# Designing a minibinder for a Pseudomonadota OB-fold domain-containing protein

Target sequence: MTDELISKAPPDELFELATDAWTEPYWNAAREHRLVMPRCTDCGKAREIGAPFCHHCQSQGIEWVQASGKAKIYSYTVVRFALIEAMKECVPYVPAVIQLDDFQDNKLISNVVGVALSDITIGSSVELIWHDRADGVSLPRFTLSKNKKD

Starting binder: GKTYAQKFKEYLNSDDADPDLVLKAIIENAKNPKDAILLHILNIKNGGLPPPASLRYKIEEDVEEYVDSSDDPFDPEKFEEFIKKIAEKYFN

In silico complex, binder last:
């Protein structure tokens, strides 16, 4: 029998959302629990969330396409130790780069939550869950897919 | 109330700061040193929320410069010096 640490998440009250007009459609869709990814309307290539111009053709034309929420962990870290007293109850937590299965060129920075740390590896299959903050912001978070090995 | 980034900056400038603990908080299972350090900084600054791309690119440039100029980017004292500069620049 081993102690299993389950991943938590950073507390809402210590983090303010930095937004602008270029990220607004992403956050508006998130309030409806829709994860959307930007595509350039002129060249069809993936756009970065919040970027005002396409890196390929310099167009400002954006369309937002809903992603399935199926993804894999591309990279991650584990924060096990609270350097600041205010974070003491939120460790451990797992910041991660998430690679979407249906949008391979779009990677998200998010948290892997509700999972035993021993079950997390690079390449693990994860699926989208939503965290609704009291201020009306909804955050995409990810947890291990239930129907996969490991 | 202060954000986590503001509180983290205060910790770094205090007599309680410990370079070994600062480093310990960031280093696991990332693909490479740049990813590990970037995720740590963005976690502190944005708590798993997507930042505007311009902010992310600026932080990425600073991390890349540090890693490329360092023999050991995970030396505790060198990393602490770097993260203090990051805090002065971005954790206001």
């Amino acid at each position: 029998m081993t102690d299993e640490l389950i991943s938590k998440a950073p507390p809402d009250e210590l983090f303010e959302l930095a937004t602008d007009a270029w990220t607004e459609p992403y956050w508006n869709a998130a309030r409806e629990h829709r994860l959307v990814m930007p595509r350039c309307t002129d060249c069809g290539k993936a756009r970065e969330i919040g970027a005002p111009f396409c890196h390929h053709c310099q167009s400002q034309g954006i369309e937002w396409v809903q992603a399935s929420g199926k993804a894999k962990i591309y990279s991650y870290t584990v924060v096990r130790f609270a350097l600041i007293e205010a974070m003491k109850e939120c460790v451990p937590y797992v910041p991660a780069v998430i690679q979407l299965d249906d949008f391979q060129d779009n990677k998200l920075i998010s948290n892997v939550v509700g999972v035993a740390l021993s079950d997390i590896t690079i390449g693990s299959s994860v699926e989208l869950i939503w965290h609704d903050r009291a201020d009306g912001v909804s955050l995409p978070r990810f947890t291990l897919s239930k129907n996969k090995k490991d | 109330g202060k954000t986590y980034a503001q509180k983290f900056k205060e910790y770094l400038n205090s007599d309680d700061a410990d370079p070994d603990l600062v480093l310990k908080a960031i280093i696991e299972n990332a693909k490479n040193p740049k990813d590990a350090i970037l995720l740590h900084i963005l976690n502190i600054k944005n708590g798993g929320l997507p930042p505007p791309a311009s902010l992310r690119y600026k932080i990425e440039e600073d991390v890349e410069e540090y890693v490329d100029s360092s023999d050991d980017p995970f030396d505790p004292e060198k990393f602490e010096e770097f993260i203090k500069k990051i805090a002065e620049k971005y954790f206001n």

All structures and binding effects here are computed predictions, not laboratory measurements.

## Design 1

Which direction does predicted binding move with the binder mutation D35E?

Nowhere; it stays about flat. D35, in helix 3, only grazes target Y74 and S75. The longer glutamate keeps the negative charge and hydrogen-bonds to S75, but binder N29 and K31 lose some packing. The starting binder remains the running best.

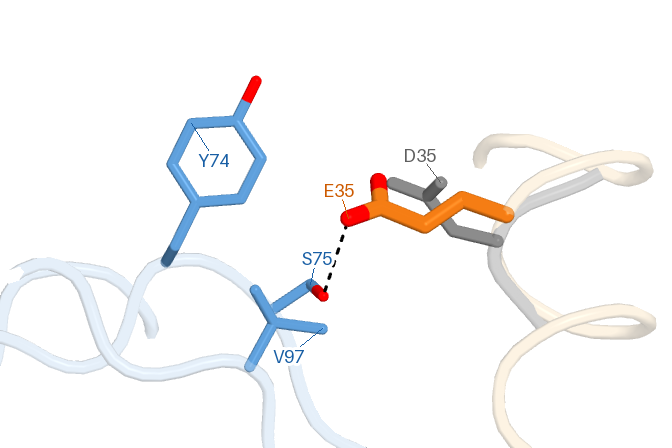
D35E beside target Y74, S75 and V97, with the old side chain gray, the new one orange and target residues blue. Each close-up shows one of several predicted models, with close polar atoms joined by dashes; the text goes by what most predictions agree on, which may be fewer bonds.

## Design 2

Is T3R+L39K+L49R predicted to be harmful or helpful?

Very harmful, apparently, and no reliable pose emerges. Binder T3 rested against target E16, L39 against target Y76, T77, A96 and V97, and L49 against target L17, W27 and L139. Putting charges on the leucines' largely nonpolar patches is plausibly costly, though no single mutation can be blamed.

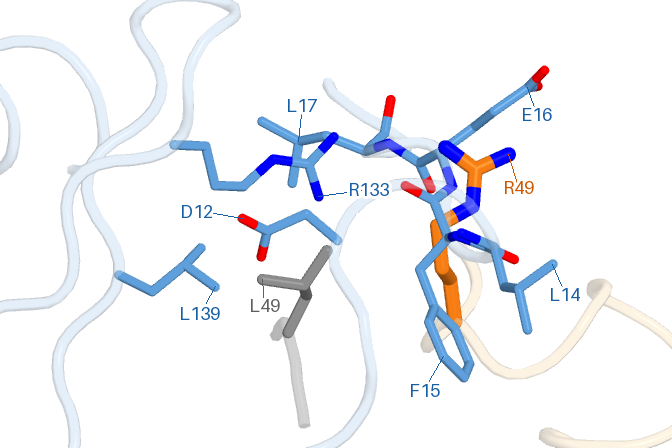
L49R overlaid on the earlier pose, near target L17, R133 and L139.

## Design 3

Is predicted binding lost with A36G+I44R+G47M?

Yes, it declines steeply, leaving the pose uncertain. The original residues make only glancing contact: A36 with target T77, I44 with target F15, and G47 with target P10, F15 and N111. Glycine could loosen helix 3, or methionine could crowd the following loop, but these effects are not separated.

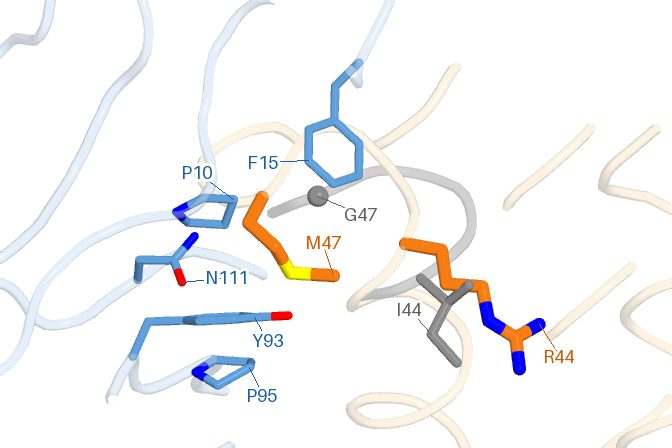
G47M and I44R near target P10, F15 and N111.

## Design 4

Which direction does predicted binding move with L21I+D35N+Y57W?

Sharply downward, with no dependable pose. Binder L21 packed against target F81, and Y57 hydrogen-bonded to target E48. Tryptophan lacks tyrosine's hydroxyl, and asparagine removes the charge at position 35. Any of the mutations could contribute.

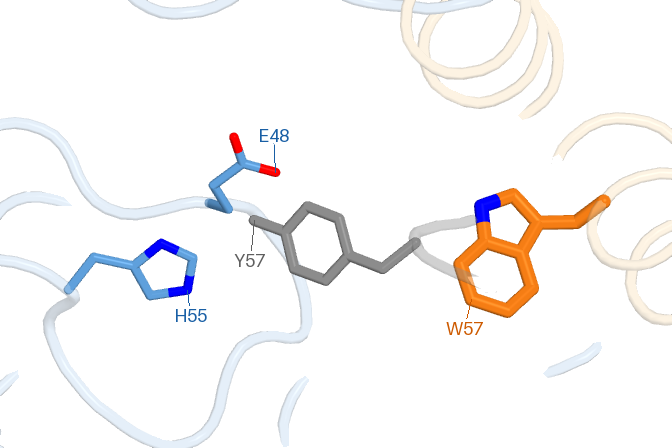
Y57W overlaid on the earlier pose, beside target E48 and H55.

## Design 5

Is Y11H predicted to be harmful or helpful?

Neither, apparently. In helix 1, histidine lies against target L83 and I84 just as tyrosine did, suggesting that a smaller ring suffices. The starting binder stays the running best.

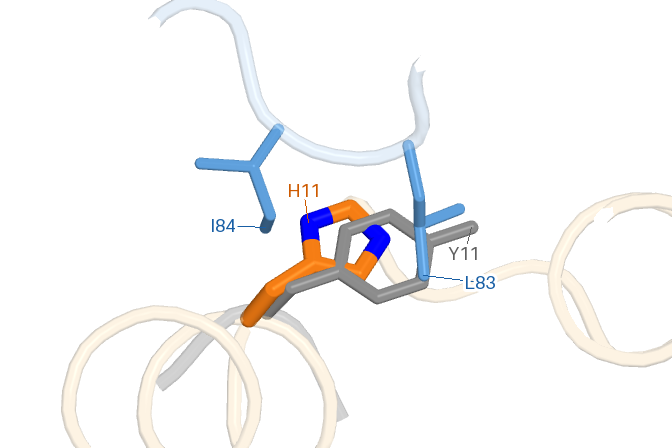
Y11H beside target L83 and I84.

## Design 6

Is predicted binding lost with D35Y?

Yes, it falls heavily, and the binder cannot be placed reliably. Aspartate's faint contacts with target Y74 and S75 do not explain so large a drop. Since glutamate was tolerated, either the lost charge or the bulky ring may be responsible.

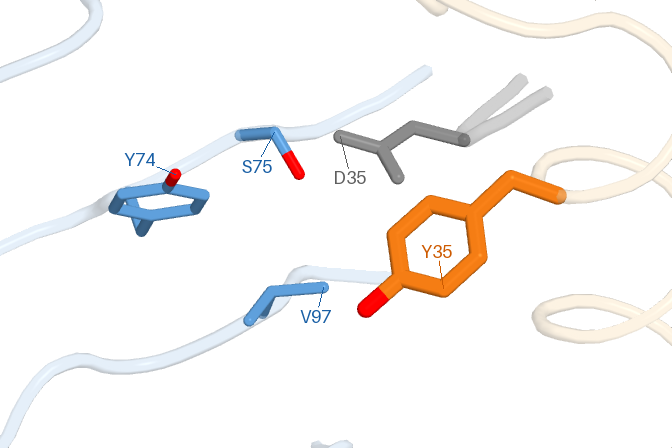
D35Y near target Y74, S75 and V97.

## Design 7

Which direction does predicted binding move with L21K?

Essentially nowhere. Leucine in helix 2 packed against target F81, whereas lysine merely brushes target L83, and binder K31 loses contact with target I122. Those contacts seem dispensable. The running best is unchanged.

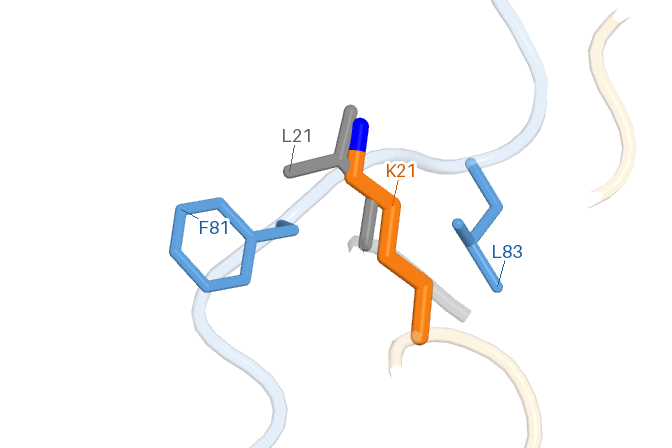
L21K near target F81 and L83.

## Design 8

Is L49Q predicted to be harmful or helpful?

Helpful, apparently. Glutamine keeps this loop position's packing against target L17, W27 and L139 and adds a hydrogen bond to the backbone of target P140. Nearby, binder N46 gains contact with target L17 and A18, including a hydrogen bond to the A18 backbone, although binder K31 leaves target Y74.

The site seems to reward a side chain that packs along its length and ends in a polar group. This design becomes the running best.

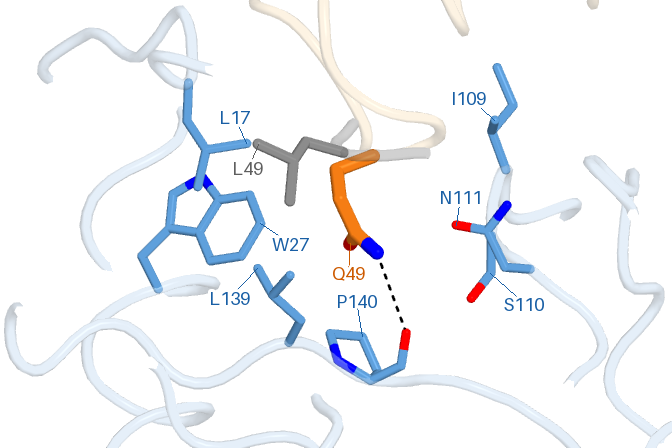
L49Q among target L17, W27, L139 and P140.

## Design 9

Is predicted binding lost with Y4I?

No, it's preserved. Isoleucine keeps the backbone hydrogen bond to target L14 and the packing against target L14, F15, I84 and M87, and also reaches target P11. Elsewhere, binder K7 loses packing, K24 and L39 gain some, and N43 switches its hydrogen bond from target Y93 to N111. A hydrophobic side chain appears sufficient without a ring. Design 8 remains the running best.

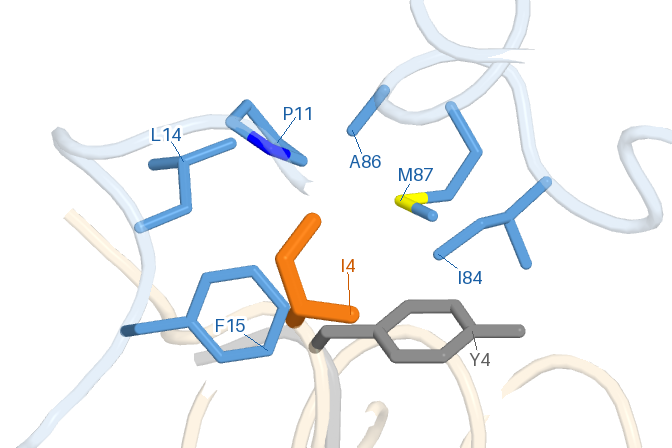
Y4I among target P11, L14, F15, I84 and M87.

## Design 10

Which direction does predicted binding move with K31W+L55W+Y57H?

Far downward, with no credible pose. Binder K31 contacted target I122, L55 skimmed target A18, and Y57 packed and hydrogen-bonded with target E48 and H55. The tryptophans may be too large, or histidine too short to replace tyrosine.

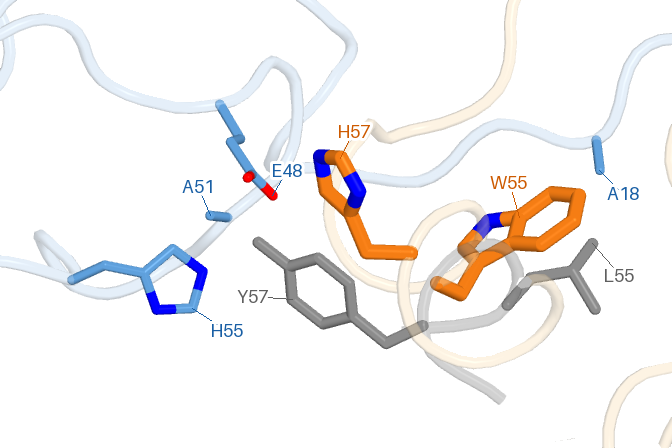
Y57H and L55W overlaid on the earlier pose, near target A18, E48 and H55.

## Design 11

Is D35N alone predicted to be harmful or helpful?

Strongly harmful, apparently, and the pose becomes unreliable. D35 sits against target S75 in the running best, and asparagine is nearly the same size but neutral. With glutamate tolerated and tyrosine not, negative charge is the likeliest requirement, although the contacts do not show why. This mutation could also account for the drop in design 4.

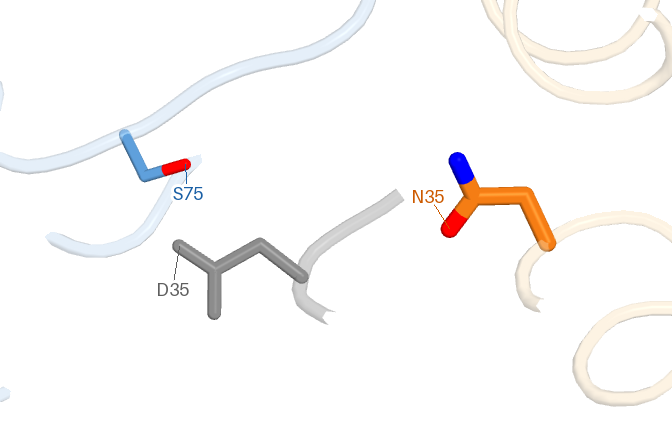
D35N overlaid on the earlier pose, beside target S75.

## Design 12

Is predicted binding lost with Y4S+I26H+L39I?

Yes, it drops severely, without a trustworthy pose. Serine offers little to the hydrophobic patch that binder Y4 filled. Isoleucine branches closer to the backbone than L39 and may fit target Y76, P95, A96 and V97 poorly. Binder I26 made a backbone-mediated hydrogen bond with target T77. Which change matters most is unresolved.

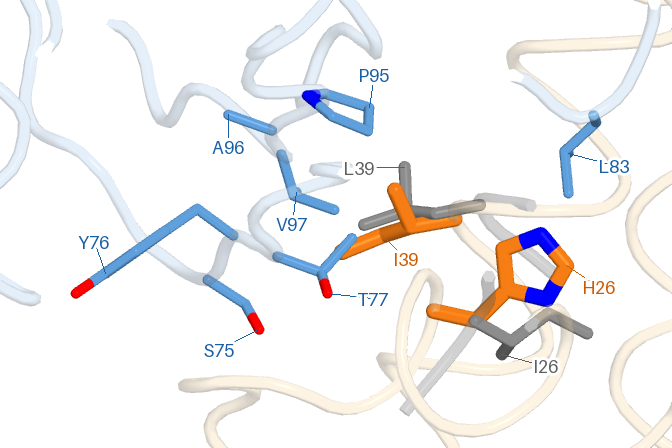
L39I and I26H near target Y76, T77, P95, A96 and V97.

## Design 13

Which direction does predicted binding move with K7I+E28S+G48S?

Steeply downward, and no pose is well supported. Binder K7 lay against target L14 and I84, E28 formed a salt bridge with target R80, and G48 paired its backbone with that of target S110. Serine cannot keep the salt bridge, and replacing glycine may strain the loop, but neither explanation is tested alone.

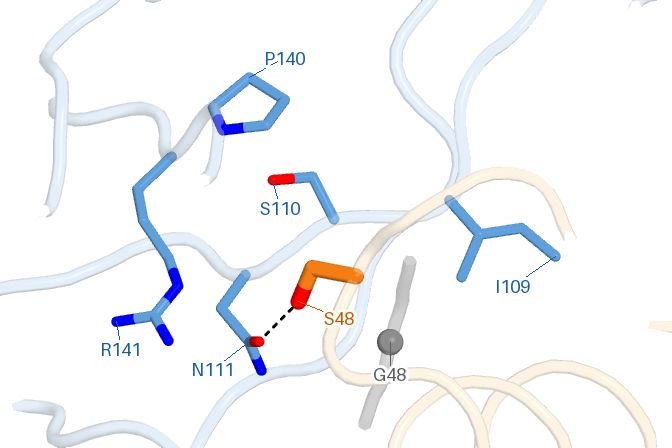
G48S near target I109, S110 and N111.

## Design 14

Is L12I+I27D+N43M predicted to be harmful or helpful?

Helpful, apparently. Position 12 makes no lasting target contact before or after. Neither did I27, but D27 packs on target V78, makes backbone-mediated hydrogen bonds with target T77 and V78, and takes over the salt bridge to target R80 from binder E28. Binder A30 and K31 also gain hydrogen bonds along target S75 and Y76.

M43 gives up asparagine's hydrogen bond to target Y93, keeps the packing on Y93 and P95, and extends to target P10 and F15. Flexible, nonpolar methionine plausibly suits these rings. The gain belongs to the set, which joins L49Q in the new running best.

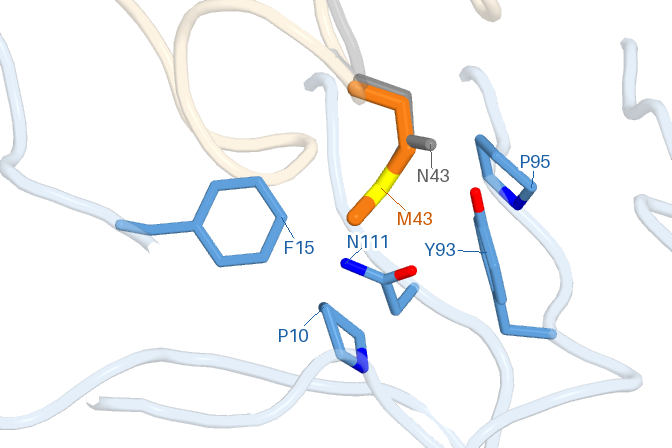
N43M among target P10, F15, Y93 and P95.

## Design 15

Is predicted binding lost with D20E+L23K+D71P?

Yes, it declines greatly. None of these positions holds a steady target contact before or after, yet binder N46 loses its grip on target L17 and A18, and G48 its backbone bond to target S110. Lysine in helix 2 or proline in a loop may disturb the binder's own fold, though that is an inference.

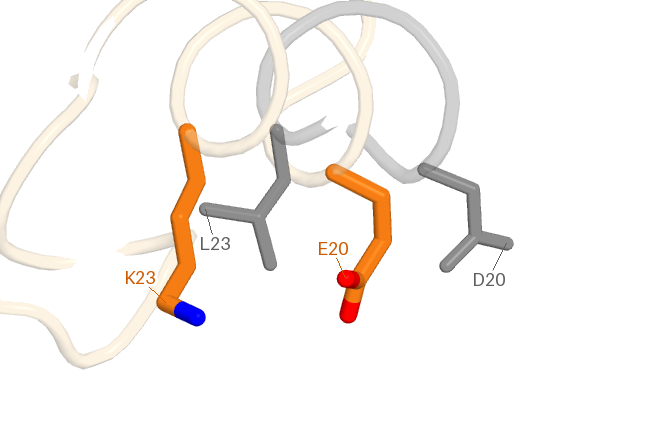
D20E and L23K, with no target residue close enough to draw.

## Design 16

Which direction does predicted binding move with E65D?

Nowhere; it stays about level. This helix 4 position keeps its charge, and neither side chain steadily touches the target. Design 14 remains the running best.

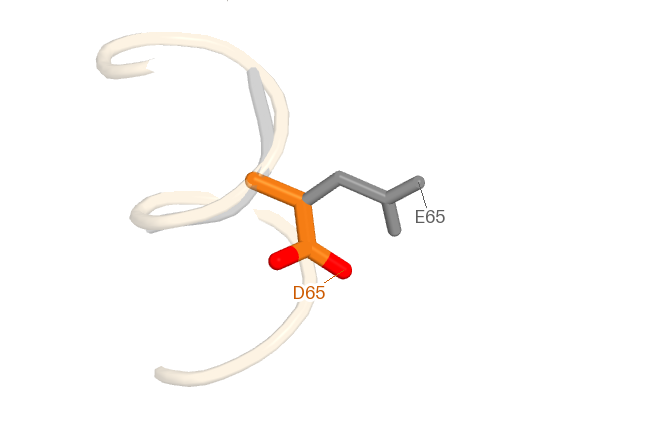
E65D, with no target residue close enough to draw.

## Design 17

Is D27E+N46Y+G48W predicted to be harmful or helpful?

Harmful, apparently. E27 only grazes target V78, losing aspartate's hydrogen bonds and its salt bridge to target R80. Y46 gives up target L17 and A18 and just brushes target F15. W48 packs broadly, including against target F15, L17, W27 and L139, but the backbone bond to target S110 disappears, as does binder G47's bond to target N111. Added bulk seems not to repay the lost polar contacts.

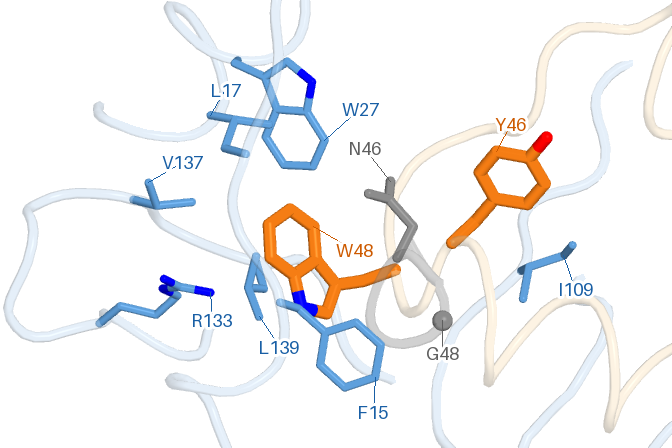
G48W and N46Y near target F15, L17, W27 and L139.

## What the predictions favor

The best overall is design 14, which carries L12I+I27D+N43M+L49Q. It is predicted to bind far better than the starting binder, with a confidently modelled interface.

Final binder: GKTYAQKFKEYINSDDADPDLVLKAIDENAKNPKDAILLHILMIKNGGQPPPASLRYKIEEDVEEYVDSSDDPFDPEKFEEFIKKIAEKYFN

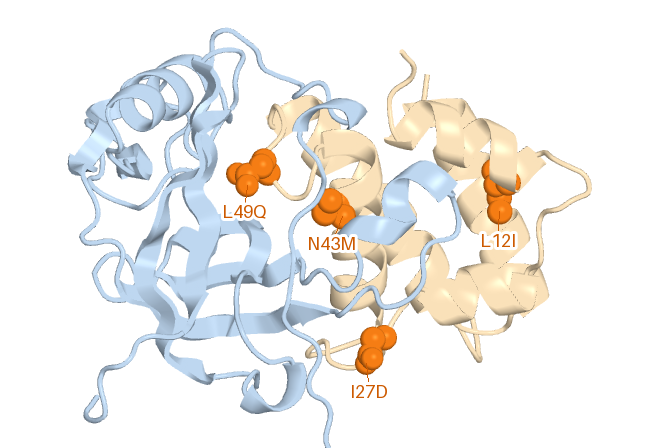
The final complex, with the target pale blue, the binder pale orange and side chains that differ from the start as orange spheres.

The clearest preferences come from single mutations. The predictions favor a negative charge at binder position 35, beside target S75, and glutamine over leucine at 49, where it packs on target W27 and bonds to the target P140 backbone. They accept tyrosine or isoleucine at binder position 4, against target F15, I84 and M87, and tyrosine or histidine at 11, against target L83 and I84. Binder positions 21 and 65 each tolerate the change tried.

Combined mutations give less certain support for binder D27 pairing with target R80, hydrophobic L39 and M43 covering the surface around target P95, and Y57 bonding to target E48. They also favor keeping binder N46, G47 and G48, which hydrogen-bond with target A18, N111 and S110, respectively.

The predictions argue against neutralizing binder position 35 and, more tentatively, against placing charge at 39, enlarging the loop glycines, or assuming that residues away from the interface can change freely.